The starting design is a 76-residue helical minibinder set against a bacterial antitoxin SocA-like Panacea domain-containing protein.

Target sequence: MTVNIHNVADYFLNRVETEQGSSITHLKLQKLCYYAQAWYLAFEDEKLFGERFEAWVHGPVNPDLFQKYREYSWQNLPPVETFDSTMLTAEQLDHLDEVWEVYGRYDGKFLEDLTHQEDPWIEARDGYAPSERCNVDIDTNRMKMYYRQKSQVQ

Starting binder sequence: MDEEKIRKGIKLVGAILGYSEEEQEEWADELFEKFSLEGIVRILAFFPVVFTDNKGYREGHAKIIAELLRVLRELQ

The predicted pose of the binder on its target:
Amino acid sequence: MTVNIHNVADYFLNRVETEQGSSITHLKLQKLCYYAQAWYLAFEDEKLFGERFEAWVHGPVNPDLFQKYREYSWQNLPPVETFDSTMLTAEQLDHLDEVWEVYGRYDGKFLEDLTHQEDPWIEARDGYAPSERCNVDIDTNRMKMYYRQKSQVQ
Amino acid sequence: MDEEKIRKGIKLVGAILGYSEEEQEEWADELFEKFSLEGIVRILAFFPVVFTDNKGYREGHAKIIAELLRVLRELQ
């Protein structure tokens, strides 16, 4: 089974609805998916999903996920009507639960500010002004190495 | 094994997050109930300590995570 970013996004949307009876912003959703990929690369030495992130002003963003939710801009998203957890293995679900435990407490602006201080986004932005639009892909190998070093994973 | 050491790691991260001692203990209890020992160590490693201005906390976090990962590998 091949997981894609939309499966991961739906997990988080379902999780916040079930746990809090509310929703999260599009900005926060993008960052949760980013950190899910980043830490999977760091600990499991493989991609959780094949989709990539671009180094937008608002931090890492997947354009296809953005297009899906473009009518909401960066604001609160509707709850998912259905969530099919069978697309995810038990190991992947445990990983997403762990990501939620850490990052679910932070709002999207906090997570955006966090990514602005981390090398994968900074390096992809090299040569761009702070407010300049940028669609450079964030290098997945740099994501893996950065978060491994940050976590001391050897 | 070293559930006590993992609990110390949880309390260190909790302190970095601004939790009181009581909040640290409650969070540790929740993590042990919800996650495997390996899962807890990963959770502690994920936390963004970059926002703390305290170099001692960042170094302490890195040291405890490295130790906890080593302990988990020995348990295989």

Every structure and binding outcome here is computed rather than measured.

Binder helix 3 lies along the target: R42 pairs with target E98, I43 and F47 meet V102, F46 sits among W39, F43 and V99, and P48 and F51 reach L114. Alongside, binder Y19 and W27 hydrogen-bond to target R105 and E101 respectively, while helix 4 touches the target's C-terminal tail.

## R42P

If R42P is introduced into the binder, predicted binding weakens sharply. The arginine rests against target F43 and forms a salt bridge with E98. Proline cannot supply that charge and probably distorts helix 3, and no reliable pose emerges. The start remains the working design.

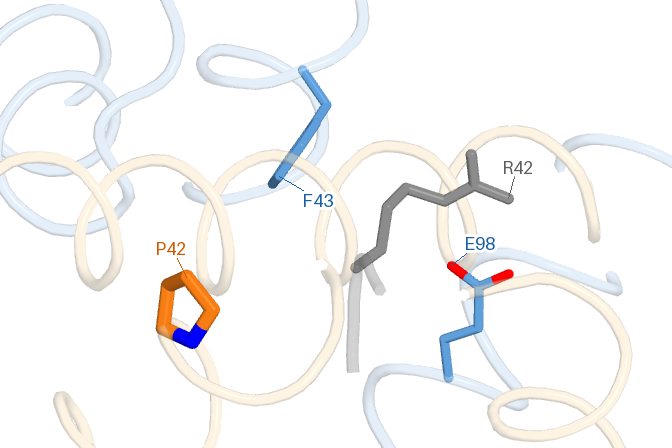
R42P laid onto the earlier pose, with the old side chain gray, the new one orange, and target F43 and E98 blue. The close-ups each come from a single predicted structure, whose polar contacts are dashed; the text goes by what most predictions agree on, which may be fewer bonds.

## R42D

The R42D mutant looks like a big step backward in the prediction, with no convincing placement on the target. Aspartate puts a negative charge where arginine pairs with target E98, presumably turning attraction into repulsion.

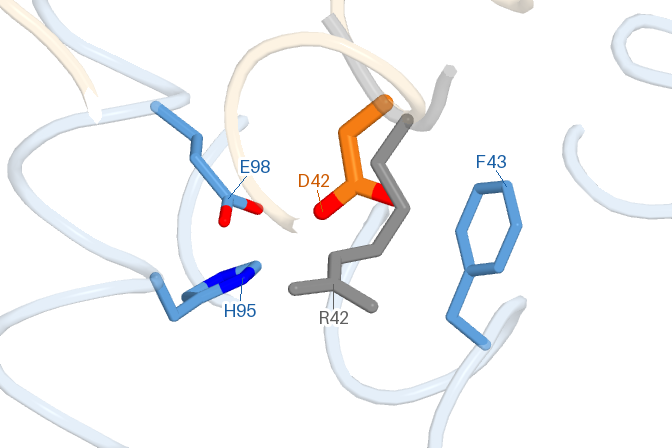
R42D laid onto the earlier pose, beside target F43, H95 and E98.

## L69T

For L69T, predicted binding moves little either way. The helix 4 leucine touches target F43 and V153; threonine meets Q152 instead, and binder I65 picks up target S151. The exchange seems even, and the mutation is not kept.

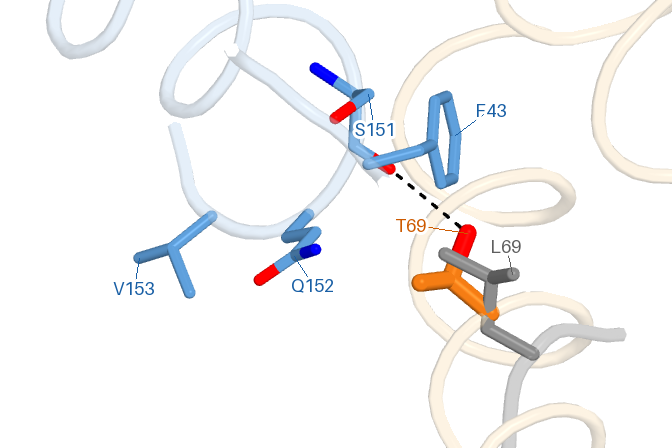
L69T with target F43, S151, Q152 and V153.

## F51Q

With F51Q in the binder, binding is expected to stay about the same. The helix 3 ring lies against target F110, L114 and Q117. Glutamine keeps F110 and adds packing and a hydrogen bond with Y106, which may repay the lost contacts. The working design retains F51.

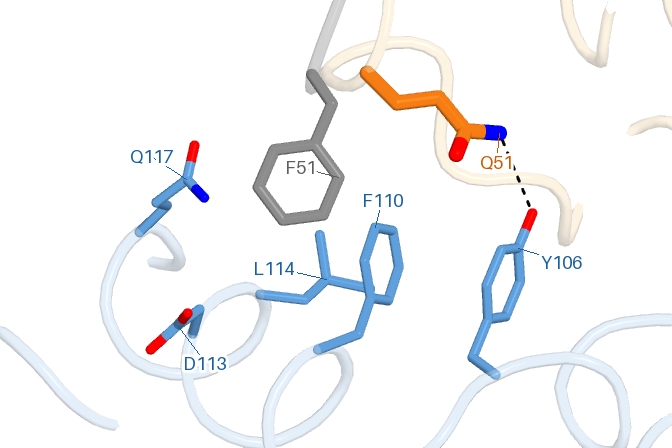
F51Q with target Y106, F110, L114 and Q117.

## F46D

Frankly, F46D looks like a severe loss in modelled binding. This helix 3 phenylalanine nestles among target W39, F43, E98, V99 and V102, with a backbone hydrogen bond to Y103. The mutant finds no dependable pose, probably because burying a carboxylate in that largely hydrophobic pocket is costly.

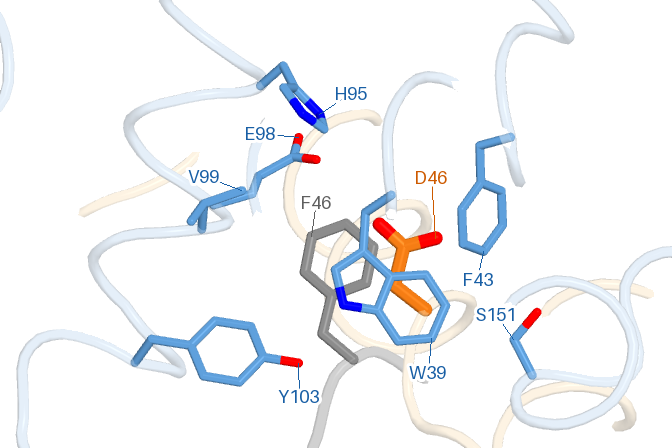
F46D laid onto the earlier pose, among target W39, F43, E98, V99 and Y103.

## G39H

For G39H, the predicted direction is steeply downward. The helix 3 glycine only grazes target E98, whereas histidine hydrogen-bonds to it and touches D94. Binder R42 also gains target E44, and L69 gains Q152, but binder A45 and P48 lose target F43 and Y106. The added bulk may lever the helix out of its seat.

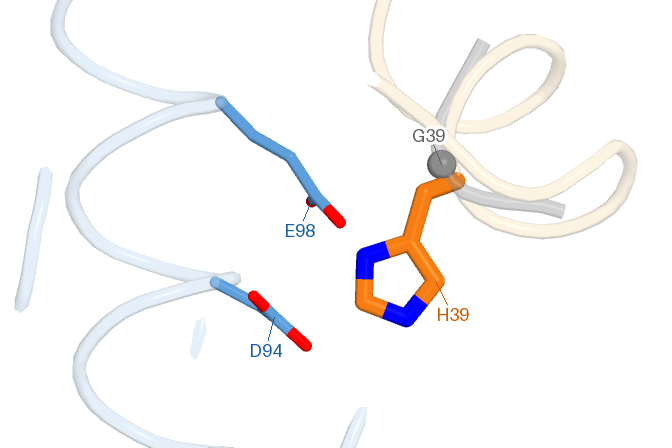
G39H with target D94 and E98.

## I43R

If the binder takes I43R, predicted binding falls a long way, leaving no trustworthy pose. This helix 3 isoleucine fits between target E98, E101 and V102. The glutamates might seem to invite arginine, but the spot appears to need compact, nonpolar packing.

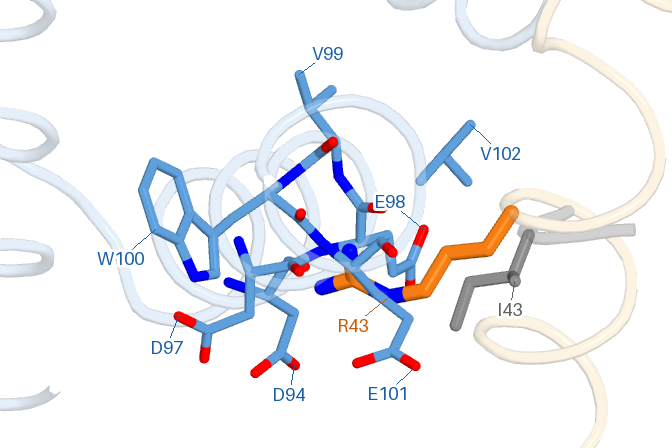
I43R laid onto the earlier pose, near target D97, E98, E101 and V102.

## I43K

The I43K mutant looks like a major predicted setback, and cannot be placed with confidence. Lysine is slimmer than arginine but still charged and flexible, so it probably cannot reproduce isoleucine's fit against target V102 and the neighbouring glutamates.

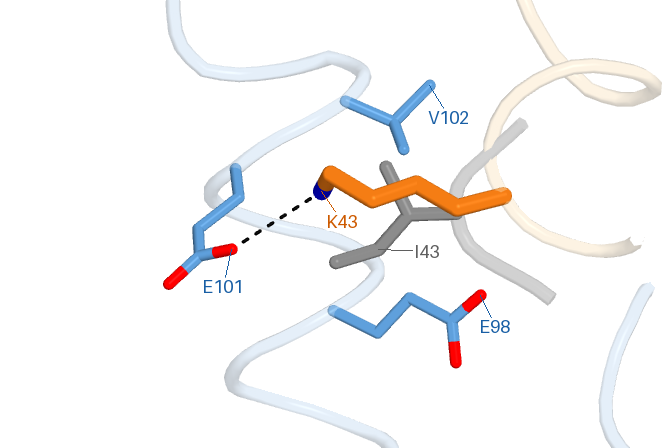
I43K with target E98, E101 and V102.

## G39N

G39N sends computed binding sharply downward, with no settled pose. Asparagine is smaller than histidine, yet it too fares badly, suggesting little room for a side chain where helix 3 passes target E98.

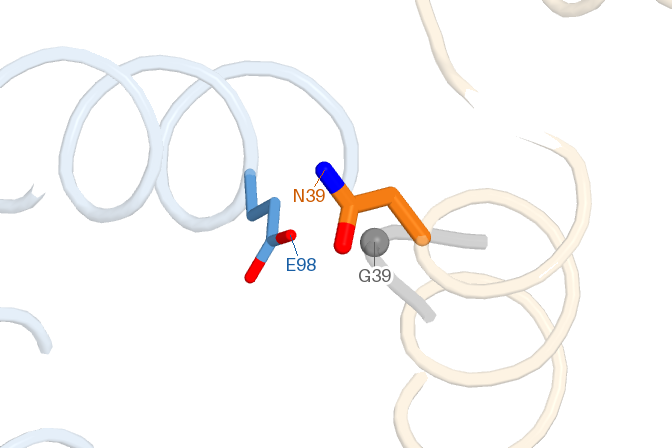
G39N with target E98.

## R42H

Put R42H into the binder and predicted binding becomes far weaker. Histidine, shorter and mostly neutral, holds neither target F43 nor E98 and finds no lasting partner. The binder shifts, and its L69 leaves target V153, consistent with arginine anchoring the pose.

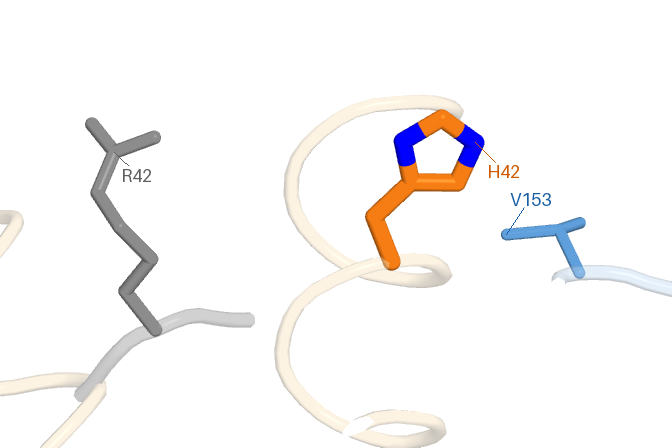
R42H with target V153, the old binder laid onto the new pose.

## F47D

F47D looks like a long step backward in the model. The helix 3 ring covers target V102 and R105; aspartate instead forms a salt bridge with R105 and a hydrogen bond to Y106. Meanwhile binder A45 loses target F43, and binder F46 loses E98 and V99. The polar gains apparently cannot repay the lost packing.

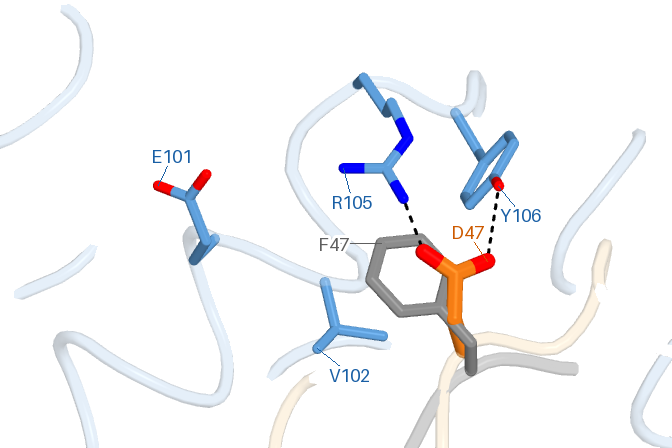
F47D with target E101, V102, R105 and Y106.

## R42E

With R42E, expected binding heads strongly downward and no credible pose remains. Glutamate reaches further than aspartate but brings the same charge toward target E98. Every replacement tried here gives up arginine's salt bridge, the likely common cause.

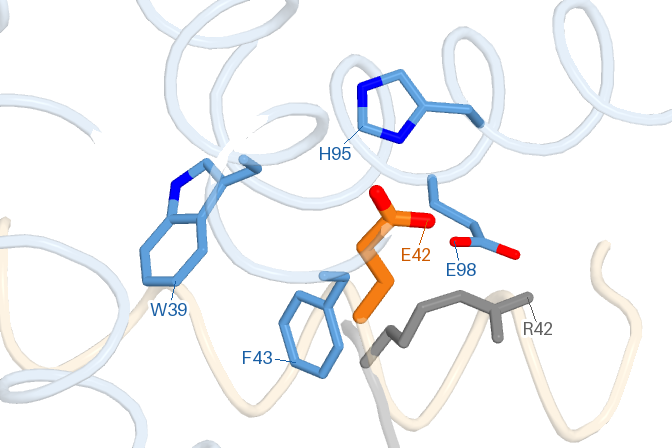
R42E laid onto the earlier pose, beside target W39, F43, H95 and E98.

## R73K

If R73K is introduced, predicted binding improves. The helix 4 arginine only brushes target Q154, and lysine makes no persistent contact. Binder A66 gains packing against target Q152, but the contacts do not clearly explain the benefit. This mutant becomes the working design.

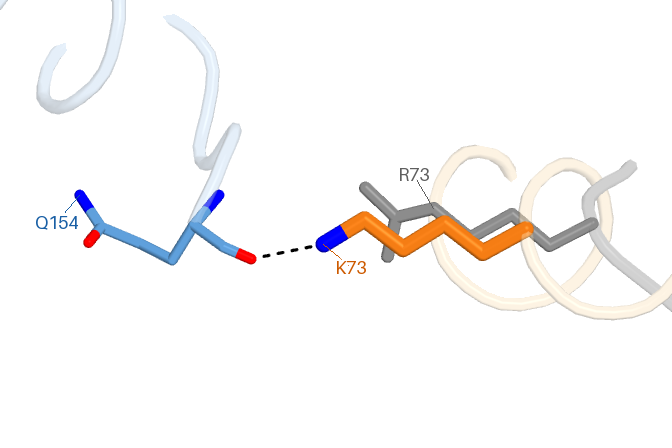
R73K with target Q154.

## L69T with K73 present

On this background, L69T looks like a step backward in predicted binding. Leucine here rests on target Q152 and V153, while threonine hydrogen-bonds to the S151 backbone. Binder A62 and I65 gain target V153 and S151, but A66 loses its new Q152 contact, which may be why a previously neutral mutation now costs something. L69 stays.

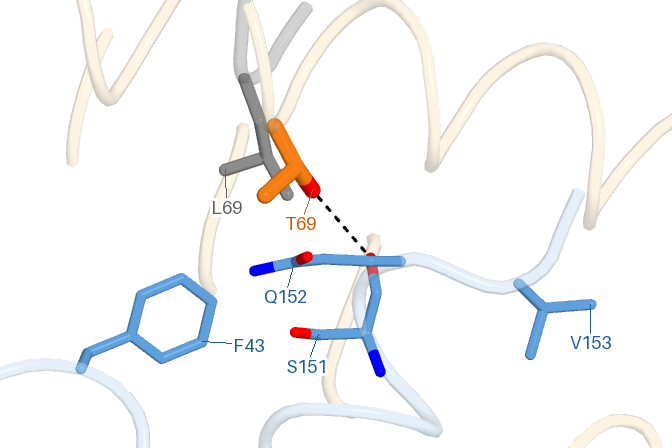
L69T with target F43, S151, Q152 and V153.

## P48Y

For P48Y, the predicted direction is strongly upward. Proline lies against target Y106 and L114, but the pose shifts and tyrosine meets S151. Binder V49 gains target W39 and K150, and binder L17 gains R105. In exchange, binder A45 and F51 leave target F43 and F110, and F46 loses its backbone hydrogen bond to target Y103.

Removing a proline may let helix 3 adopt a more regular shape and reseat, though this mutant cannot separate that effect from the tyrosine's own contribution. The working design now carries P48Y and R73K.

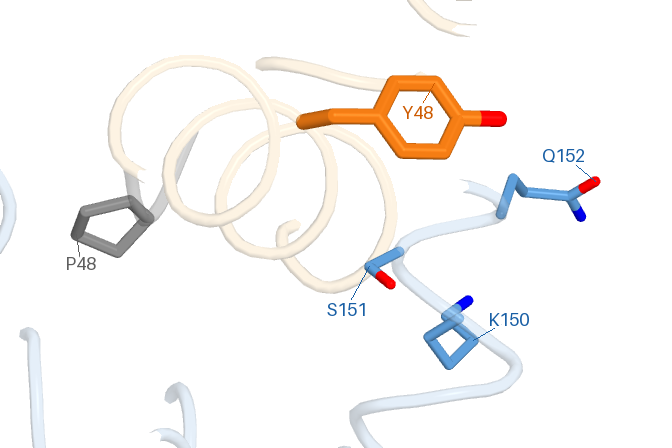
P48Y with target K150, S151 and Q152, the old binder laid onto the new pose.

## I43R with Y48 and K73 present

If I43R enters this design, modelled binding weakens greatly. Arginine forms salt bridges with target E98 and E101 but gives up V102, and binder W27 and L31 both lose target E101. New contacts elsewhere, including binder R42 with target E44 and binder K55 with target Q117, apparently cannot offset the disturbed packing. I43 stays.

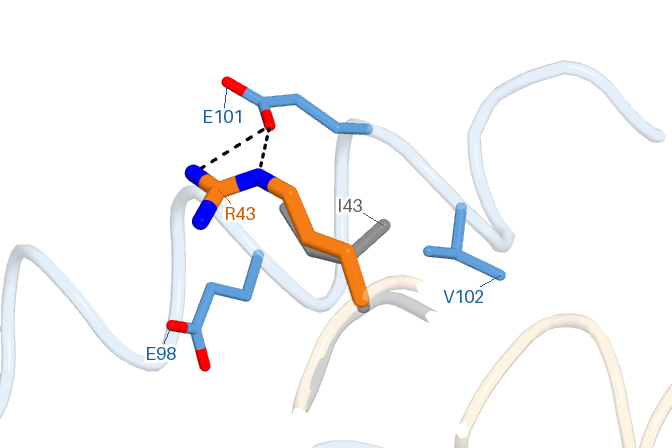
I43R with target E98, E101 and V102.

## I43H

The I43H mutant looks like a step down in the prediction. Histidine keeps target E98 and V102 but loses E101, as do binder W27 and L31, while binder R42 switches from target E98 to E44. Retaining V102 may be why it costs less than arginine, but it is not kept.

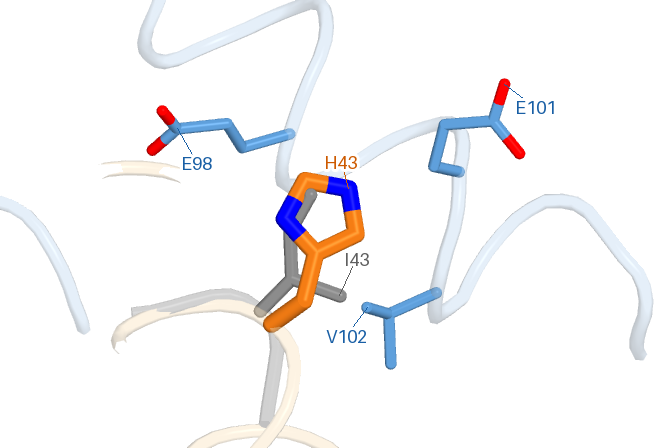
I43H with target E98, E101 and V102.

## Q76N

For Q76N, computed binding stays roughly level. At the binder's C-terminus, either residue hydrogen-bonds to the backbone of target Q152 and touches V153, so the shorter amide seems to change little. The working design keeps Q76.

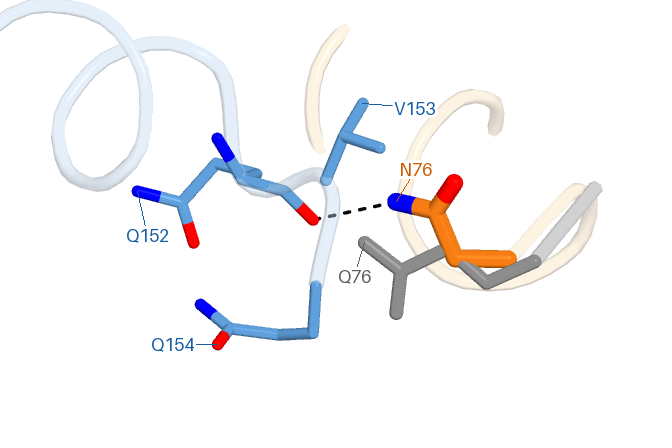
Q76N with target Q152, V153 and Q154.

## The resulting design and what the target favors

The best design of the series carries P48Y and R73K, and is predicted to bind far better than the start.

Final binder sequence: MDEEKIRKGIKLVGAILGYSEEEQEEWADELFEKFSLEGIVRILAFFYVVFTDNKGYREGHAKIIAELLRVLKELQ

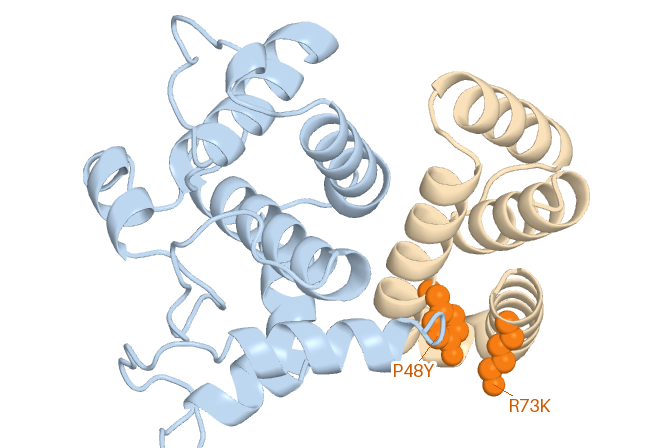
The final complex, with the target pale blue, the binder pale orange, and the changed side chains, Y48 and K73, as orange spheres.

The predictions favor a hydrophobic core on binder helix 3: an aromatic ring at F46 for the pocket around target W39, F43 and V99, another at F47 over V102 and R105, and a branched nonpolar side chain at I43. Beside it, they favor arginine at binder position 42 to pair with target E98, and glycine at 39.

Further along, they prefer tyrosine to proline at binder position 48, in a pose where V49 meets target W39 and K150, and binder V50 and Y57 cover target Y106 and F110. Near the target's tail, they favor leucine at binder position 69 and lysine at 73. Positions 51 and 76 tolerate the amide tried at each.

They argue against proline, histidine or an acid at binder position 42, added bulk at 39, and charged or polar replacements in the core, even where these offer a new salt bridge.